# Designing a minibinder for a DNA ligase BRCT domain

The target is the BRCT domain of DNA ligase from *Fervidobacterium nodosum*.

Target sequence: TTSNILDGLTFCVTGTLENFSREEIKRFIESLGGHFTDNLTKKTDYLLVGTNPGSKLEKAKKFGVKVLNEQEFLEMLEKKGVELKESWKK

Starting binder sequence: SLAREAATMVRIAKRLARIFKRRGSDPRRAAQVFRSMARNFARMVARRPRLSRAERQLAINVLREFRRIIREYRRN

In silico complex, binder last:
Amino acid sequence: TTSNILDGLTFCVTGTLENFSREEIKRFIESLGGHFTDNLTKKTDYLLVGTNPGSKLEKAKKFGVKVLNEQEFLEMLEKKGVELKESWKK
Amino acid sequence: SLAREAATMVRIAKRLARIFKRRGSDPRRAAQVFRSMARNFARMVARRPRLSRAERQLAINVLREFRRIIREYRRN
Repeated sequence: TTSNILDGLTFCVTGTLENFSREEIKRFIESLGGHFTDNLTKKTDYLLVGTNPGSKLEKAKKFGVKVLNEQEFLEMLEKKGVELKESWKK
Repeated sequence: SLAREAATMVRIAKRLARIFKRRGSDPRRAAQVFRSMARNFARMVARRPRLSRAERQLAINVLREFRRIIREYRRN
């Protein structure tokens, strides 16, 4: 049973985010139950893309890994938060 | 350490509150993100077999801070 917004999801990051340093986004993802990885693989769920992304963006396309910009990531959190609340009713 | 993790979580939560306000985010949806962060922190604390008195008080303070952020955000 999923008990936190990002439980079971693995993220990789490339480029520069507007609102988070690399260390901050790592800790933020982990605080929501997600996993952060430095190495993009076929099992990575999302690549979070900032400005001036490197080779990881092309690798994500090759592996079929879903790509999110920072705005889309924030929107995803809002949607998952609503879903989690509904599943956690007691 | 718990102190370092706690400080980082509160700082991120406060920054996120400013971001969600700037985006015009729905207060109820945004508040759920903060609840999830608080829940994860509480679970991390509960998994620790031994907490010093200082660590226990810190955990209480962190959870209180999250409740304050959630309350302030929802009232807008």

Every structure and binding outcome here comes from computation rather than measurement.

## The loop after helix 1 and its flanks

The first design swaps S to A at position 25, a binder loop residue that hydrogen-bonds to target E78. Does this hurt predicted binding?

No, it is essentially unchanged. A25 only grazes target E78, so the hydrogen bond seems dispensable. The starting binder remains the incumbent, the best design so far and the base for the next swap.

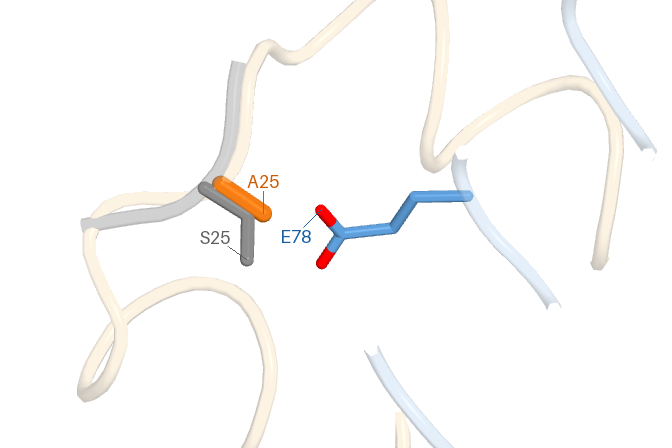
S to A at position 25 beside target E78, with the old side chain gray, the new one orange and target residues blue. Here and below, any dashes link polar atoms that lie close in one sampled model; the text follows the consensus of the predictions, so the two can differ.

Binder R29, in helix 2, rests against target V82. R to A at position 29: keep or toss?

Keep; predicted binding improves, and this design becomes the incumbent. A29 lightly brushes target E78, G81 and V82. Elsewhere, binder V33 gains contact with target L32, while binder R39 leaves target W88. A small side chain may let helix 2 settle more comfortably against the target.

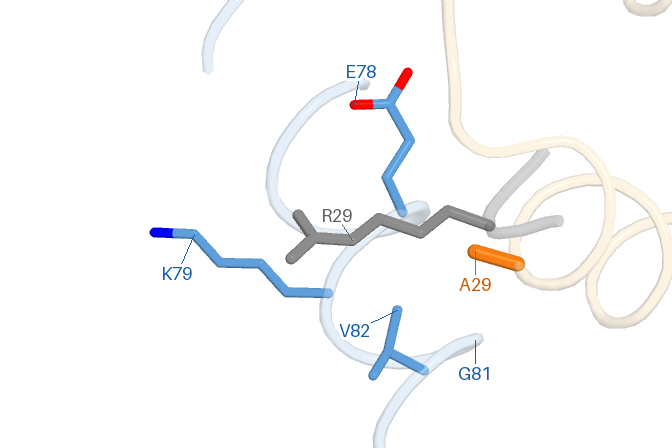
R to A at position 29, with target E78, K79, G81 and V82.

In helix 1, binder R23 hydrogen-bonds to target Q71, lies against L74 and forms a salt bridge with E78. Is modelled binding tighter or looser after R to V at position 23?

Far looser, so the incumbent stays. V23 scarcely reaches target Q71, and binder R43 loses a hydrogen bond to the backbone of target T2. Valine has neither arginine's reach nor its charged, hydrogen-bonding tip, which probably explains the loss.

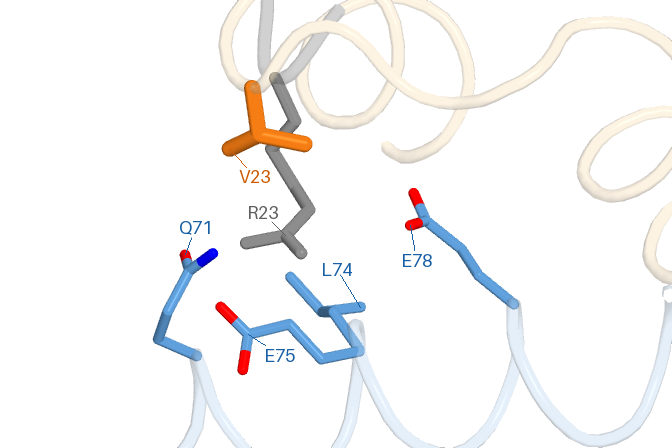
R to V at position 23, with target Q71, L74, E75 and E78.

## The binding faces of helices 1 and 2

Binder T8, early in helix 1, touches target R27. What would you predict for target engagement after T to V at position 8?

Probably no change, and the swap is not adopted. V8 still meets target R27, although binder R43 loses its hydrogen bond to the target T2 backbone. Valine resembles threonine in shape, so the hydroxyl appears to contribute little.

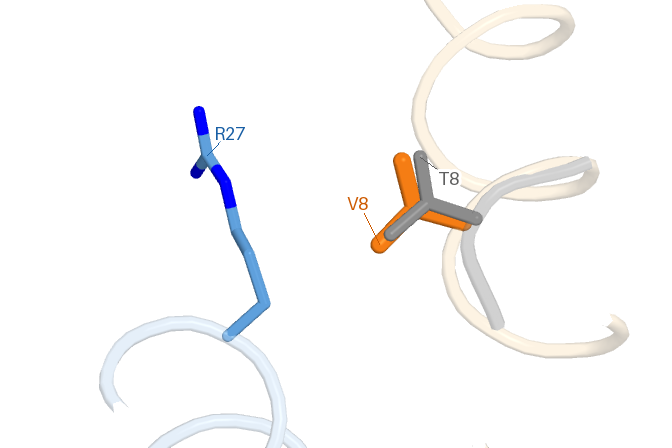
T to V at position 8, with target R27.

Binder V33, in helix 2, nestles among target I5, L32 and L77. Does V to I at position 33 hurt binding?

No, it is predicted to help, making this the new incumbent. I33 contacts target I5 and L77. Binder A29 now rests on target G81 in place of binder Q32, and binder N40 gains a hydrogen bond to the backbone of target S31. One extra carbon may fit this hydrophobic patch better and subtly reseat the helix.

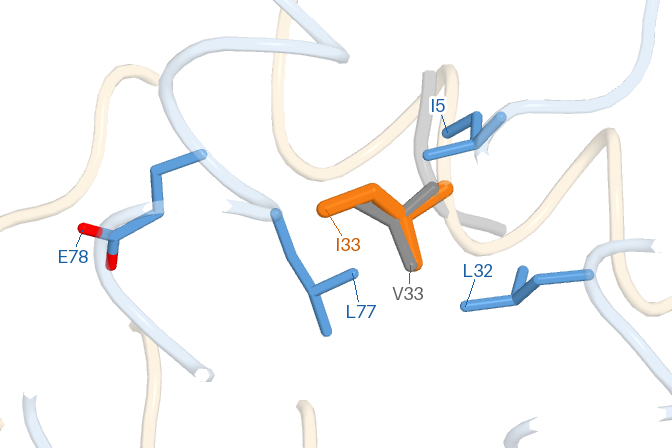
V to I at position 33, with target I5, L32, L77 and E78.

Binder R15 forms a salt bridge with target E24 and a hydrogen bond to the backbone of target N19, while binder I33 touches target I5 and L77. R to K at position 15 together with I to F at position 33: keep or toss?

Toss; predicted binding worsens sharply. K15 preserves arginine's interactions, and F33 touches target I5, F28, L32 and L77. Binder I19 gains target L74, but binder A29 loses target G81. The bulky ring is the likelier culprit, perhaps crowding the patch despite its added contacts, though this design cannot separate the swaps.

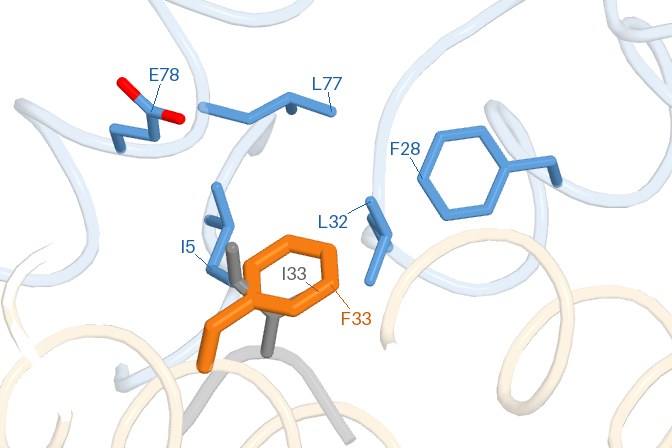
I to F at position 33, with target I5, F28, L32, L77 and E78.

Binder K14 has no lasting contact with the target, while R15 holds target E24 and the N19 backbone. Tighter or looser after K to R at position 14 plus R to K at position 15?

Tighter, by prediction, and both swaps enter the incumbent. R14 also finds no steady partner, K15 retains the salt bridge and backbone hydrogen bond, and binder I19 gains contact with target F20. These small differences do not clearly explain the gain, and neither swap can take sole credit. Still, K15 is evidently tolerated here, which adds to the suspicion that F33 harmed the previous design.

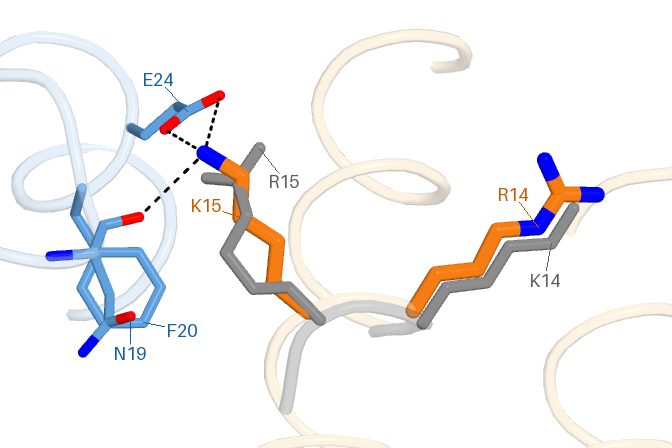
R to K at position 15 and K to R at position 14, with target N19, F20 and E24.

Binder S36, in helix 2, sits against target I5. What is the expected consequence of S to V at position 36 for target engagement?

Probably stronger engagement, and this design takes over as incumbent. V36 contacts target N4, I5 and L32. Binder R39 gains a hydrogen bond to target N4, while binder L16 loses touch with target F20. A branched, nonpolar side chain likely covers target I5 and L32 better than small, polar serine does.

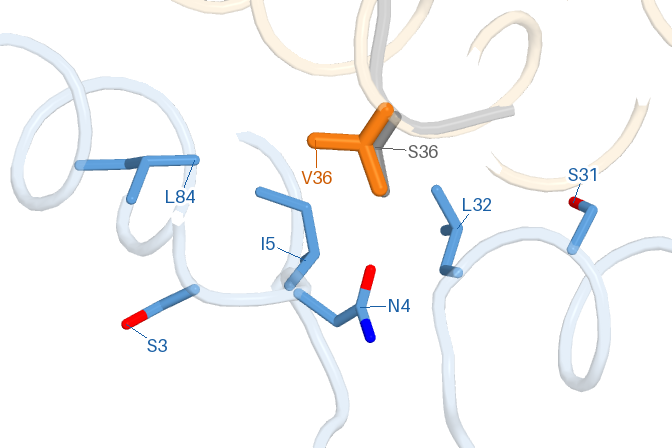
S to V at position 36, with target S3, N4, I5, S31, L32 and L84.

Binder T8 still leans on target R27. Does T to I at position 8 hurt binding?

No, computed binding is about the same, and the incumbent keeps T8. I8 reaches target E23 as well as R27, and binder R4 gains a salt bridge with target E23. Since threonine, valine and isoleucine fare alike, this site seems to reward neither the hydroxyl nor extra hydrophobic surface.

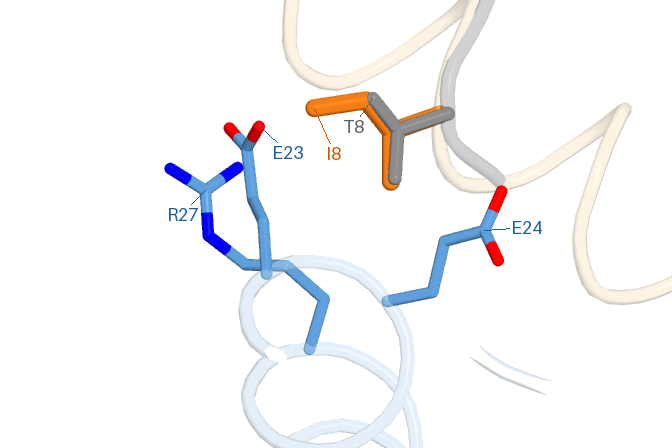
T to I at position 8, with target E23, E24 and R27.

## The loop, the middle of helix 1 and the C-terminal region

Binder S25 touches and hydrogen-bonds to target E78, whereas binder R64, in helix 3, has no stable target contact. S to A at position 25 with R to N at position 64: keep or toss?

Either would do, as predicted binding is unaffected; the incumbent stays. A25 rests against target E78 without the hydrogen bond, and N64 finds no steady partner. Binder K15, Q32 and I33 pick up contacts with target F20, K85 and G81, respectively. These may offset a small loss, or all the changes may simply matter little.

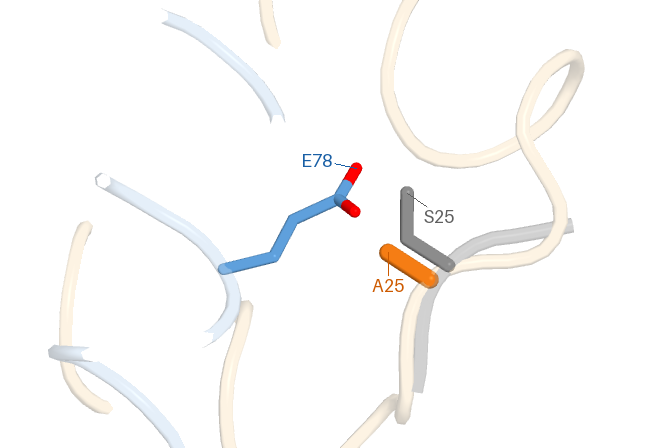
S to A at position 25, with target E78.

Binder L16, midway along helix 1, lies against target F28. Is binding expected to be tighter or looser after L to H at position 16?

Far looser, and the swap is dropped. The prediction cannot place this binder reliably on the target, so there are no new contacts to interpret. A plausible reason is that histidine's polar ring suits this hydrophobic surface poorly: burying its nitrogens without hydrogen-bond partners is costly.

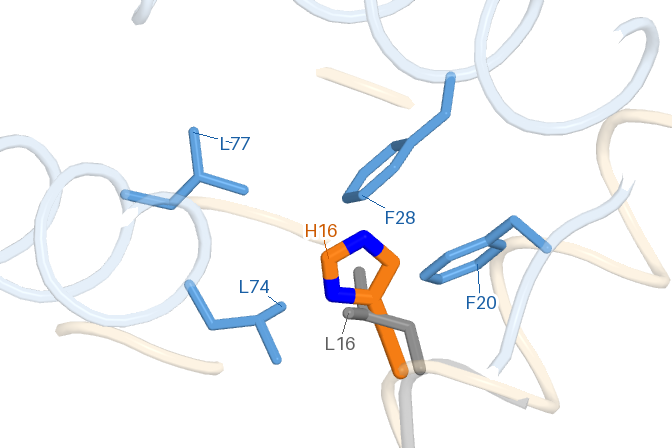
L to H at position 16, laid onto the earlier design's pose, with target F20, F28, L74 and L77.

N76, the binder's C-terminal residue, makes no persistent contact with the target. How would you expect N to Q at position 76 to affect engagement?

Probably not at all, and the incumbent stands. Q76 likewise has no regular partner on the target. Lengthening an amide side chain outside the interface presumably changes nothing that matters there.

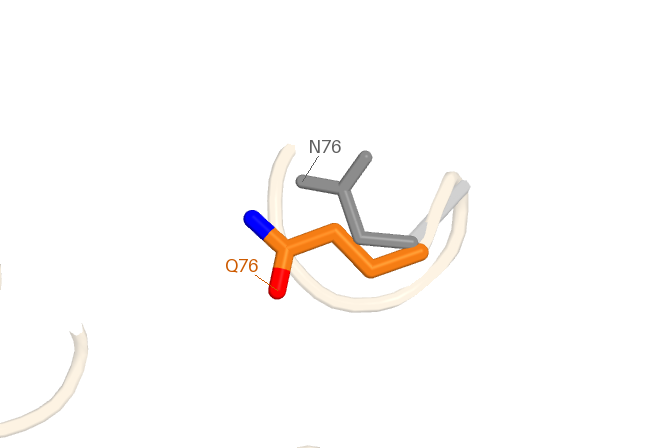
N to Q at position 76, with no target residue close enough to draw.

The next design makes S to A at position 25 alone, this time on the present incumbent, where S25 both touches and hydrogen-bonds to target E78. Does it hurt binding?

No, modelled binding is essentially unchanged, and S25 stays. A25 still touches target E78. Binder K15, Q32 and I33 again gain target F20, K85 and G81, while binder R39 loses its hydrogen bond to target N4. The serine hydroxyl looks optional in each setting tried.

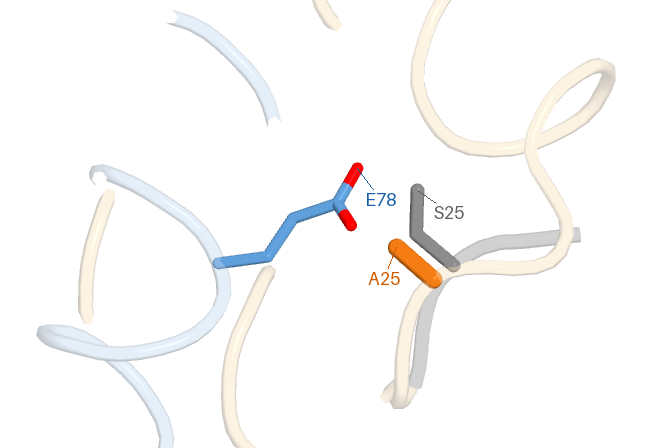
S to A at position 25, next to target E78.

Binder R64 has no consistent partner on the target. R to N at position 64, by itself: keep or toss?

Either; binding is predicted to be unaffected, so the incumbent retains R64. N64 also stays out of the interface, although binder K15 gains contact with target F20. With each swap neutral alone, the earlier pairing with A25 is unlikely to have hidden a gain cancelled by a loss.

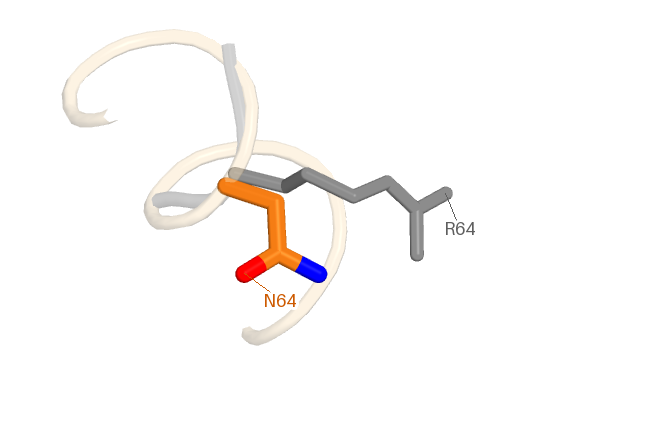
R to N at position 64, with no target residue near enough to show.

## Helix 1 and the start of helix 2

Binder I12 fits against target E24, R27 and F28. Tighter or looser after I to V at position 12?

Neither, really, in the prediction, and I12 stays. V12 holds on to target E24 and F28 but not R27. Binder R4 gains a salt bridge with target E23, and binder T8 hydrogen-bonds to target E23 and touches E24. The shorter side chain may preserve the contacts that matter most, or its neighbours may compensate.

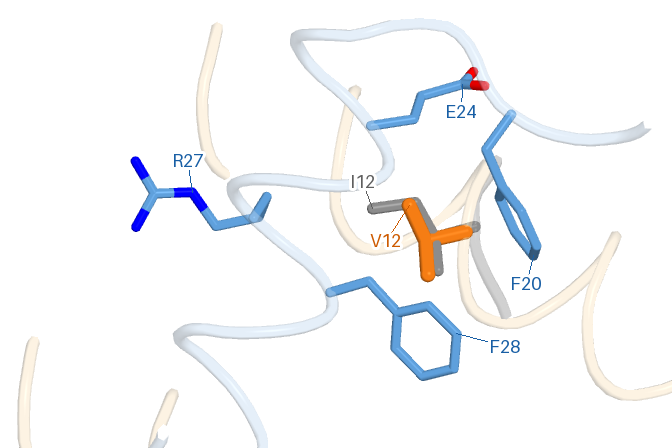
I to V at position 12, with target F20, E24, R27 and F28.

Binder A29 sits against target G81 and V82. What do you predict for engagement after A to Y at position 29?

Probably weaker engagement, so the incumbent keeps A29. Y29 contacts target V82 and K85 but not G81. Binder S25 no longer presses against target E78, while binder L16 gains target F20. Both arginine and tyrosine fare worse than alanine here, suggesting that bulk interferes with the close approach of helix 2.

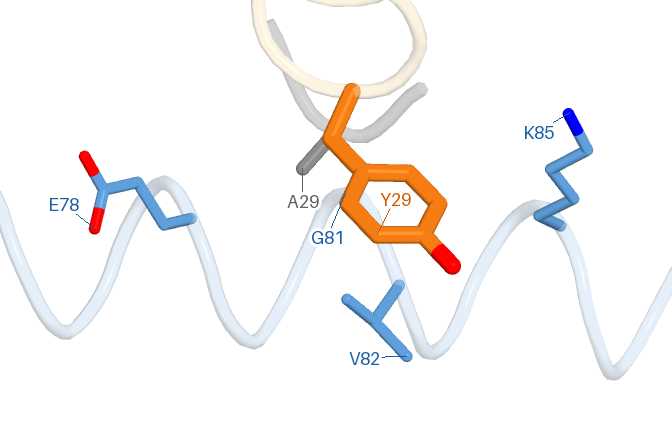
A to Y at position 29, with target E78, G81, V82 and K85.

In the incumbent, binder R22 only skims target N19. Does R to K at position 22 hurt binding?

No, predicted binding stays about level, and the swap is not carried forward. K22 makes no sustained target contact. The positive charge is preserved, and the glancing contact with target N19 was probably worth little.

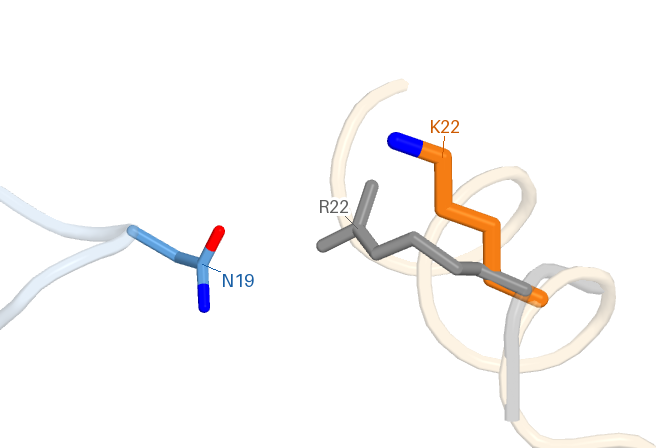
R to K at position 22, with target N19.

## The whole interface

The best design overall carries K to R at position 14, R to K at position 15, R to A at position 29, V to I at position 33 and S to V at position 36. It is predicted to bind far better than the starting binder, and its interface is modelled with confidence.

Final binder sequence: SLAREAATMVRIARKLARIFKRRGSDPRAAAQIFRVMARNFARMVARRPRLSRAERQLAINVLREFRRIIREYRRN

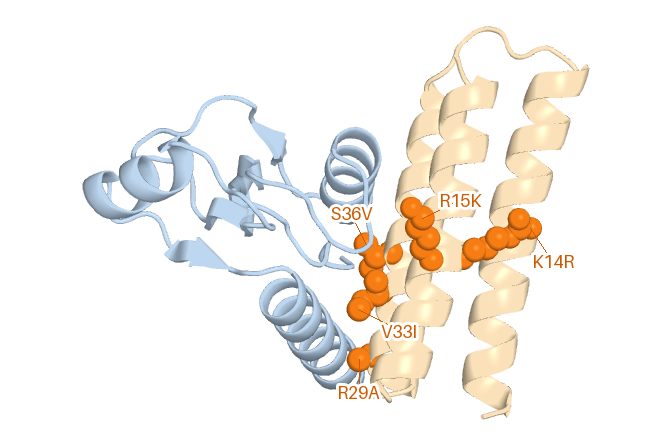
The whole final complex, with the target pale blue, the binder pale orange and the side chains that differ from the start as orange spheres.

The predictions favor a hydrophobic centre built from medium-sized aliphatic side chains. On binder helix 1, I12 and L16 cover target F28, with valine also tolerated at position 12. On helix 2, I33 and V36 together cover target I5, L32 and L77. Binder I19 and M37 extend this nonpolar surface, though neither was varied. Position 29, facing target G81 and V82, does best with alanine among the residues tried.

Around that centre, the predictions favor long, positively charged side chains that reach the target's glutamates. Binder R23 is the clearest case, engaging target Q71, L74 and E78. Either lysine or arginine at binder position 15 pairs with target E24, and the predicted gain with K15 appears only alongside R14. The swaps tried at binder positions 8, 22, 25, 64 and 76 make little computed difference.

The predictions argue against shortening binder R23 to a small nonpolar residue, replacing L16 with a polar ring, placing a bulky side chain at position 29 and, less certainly, putting an aromatic ring at position 33.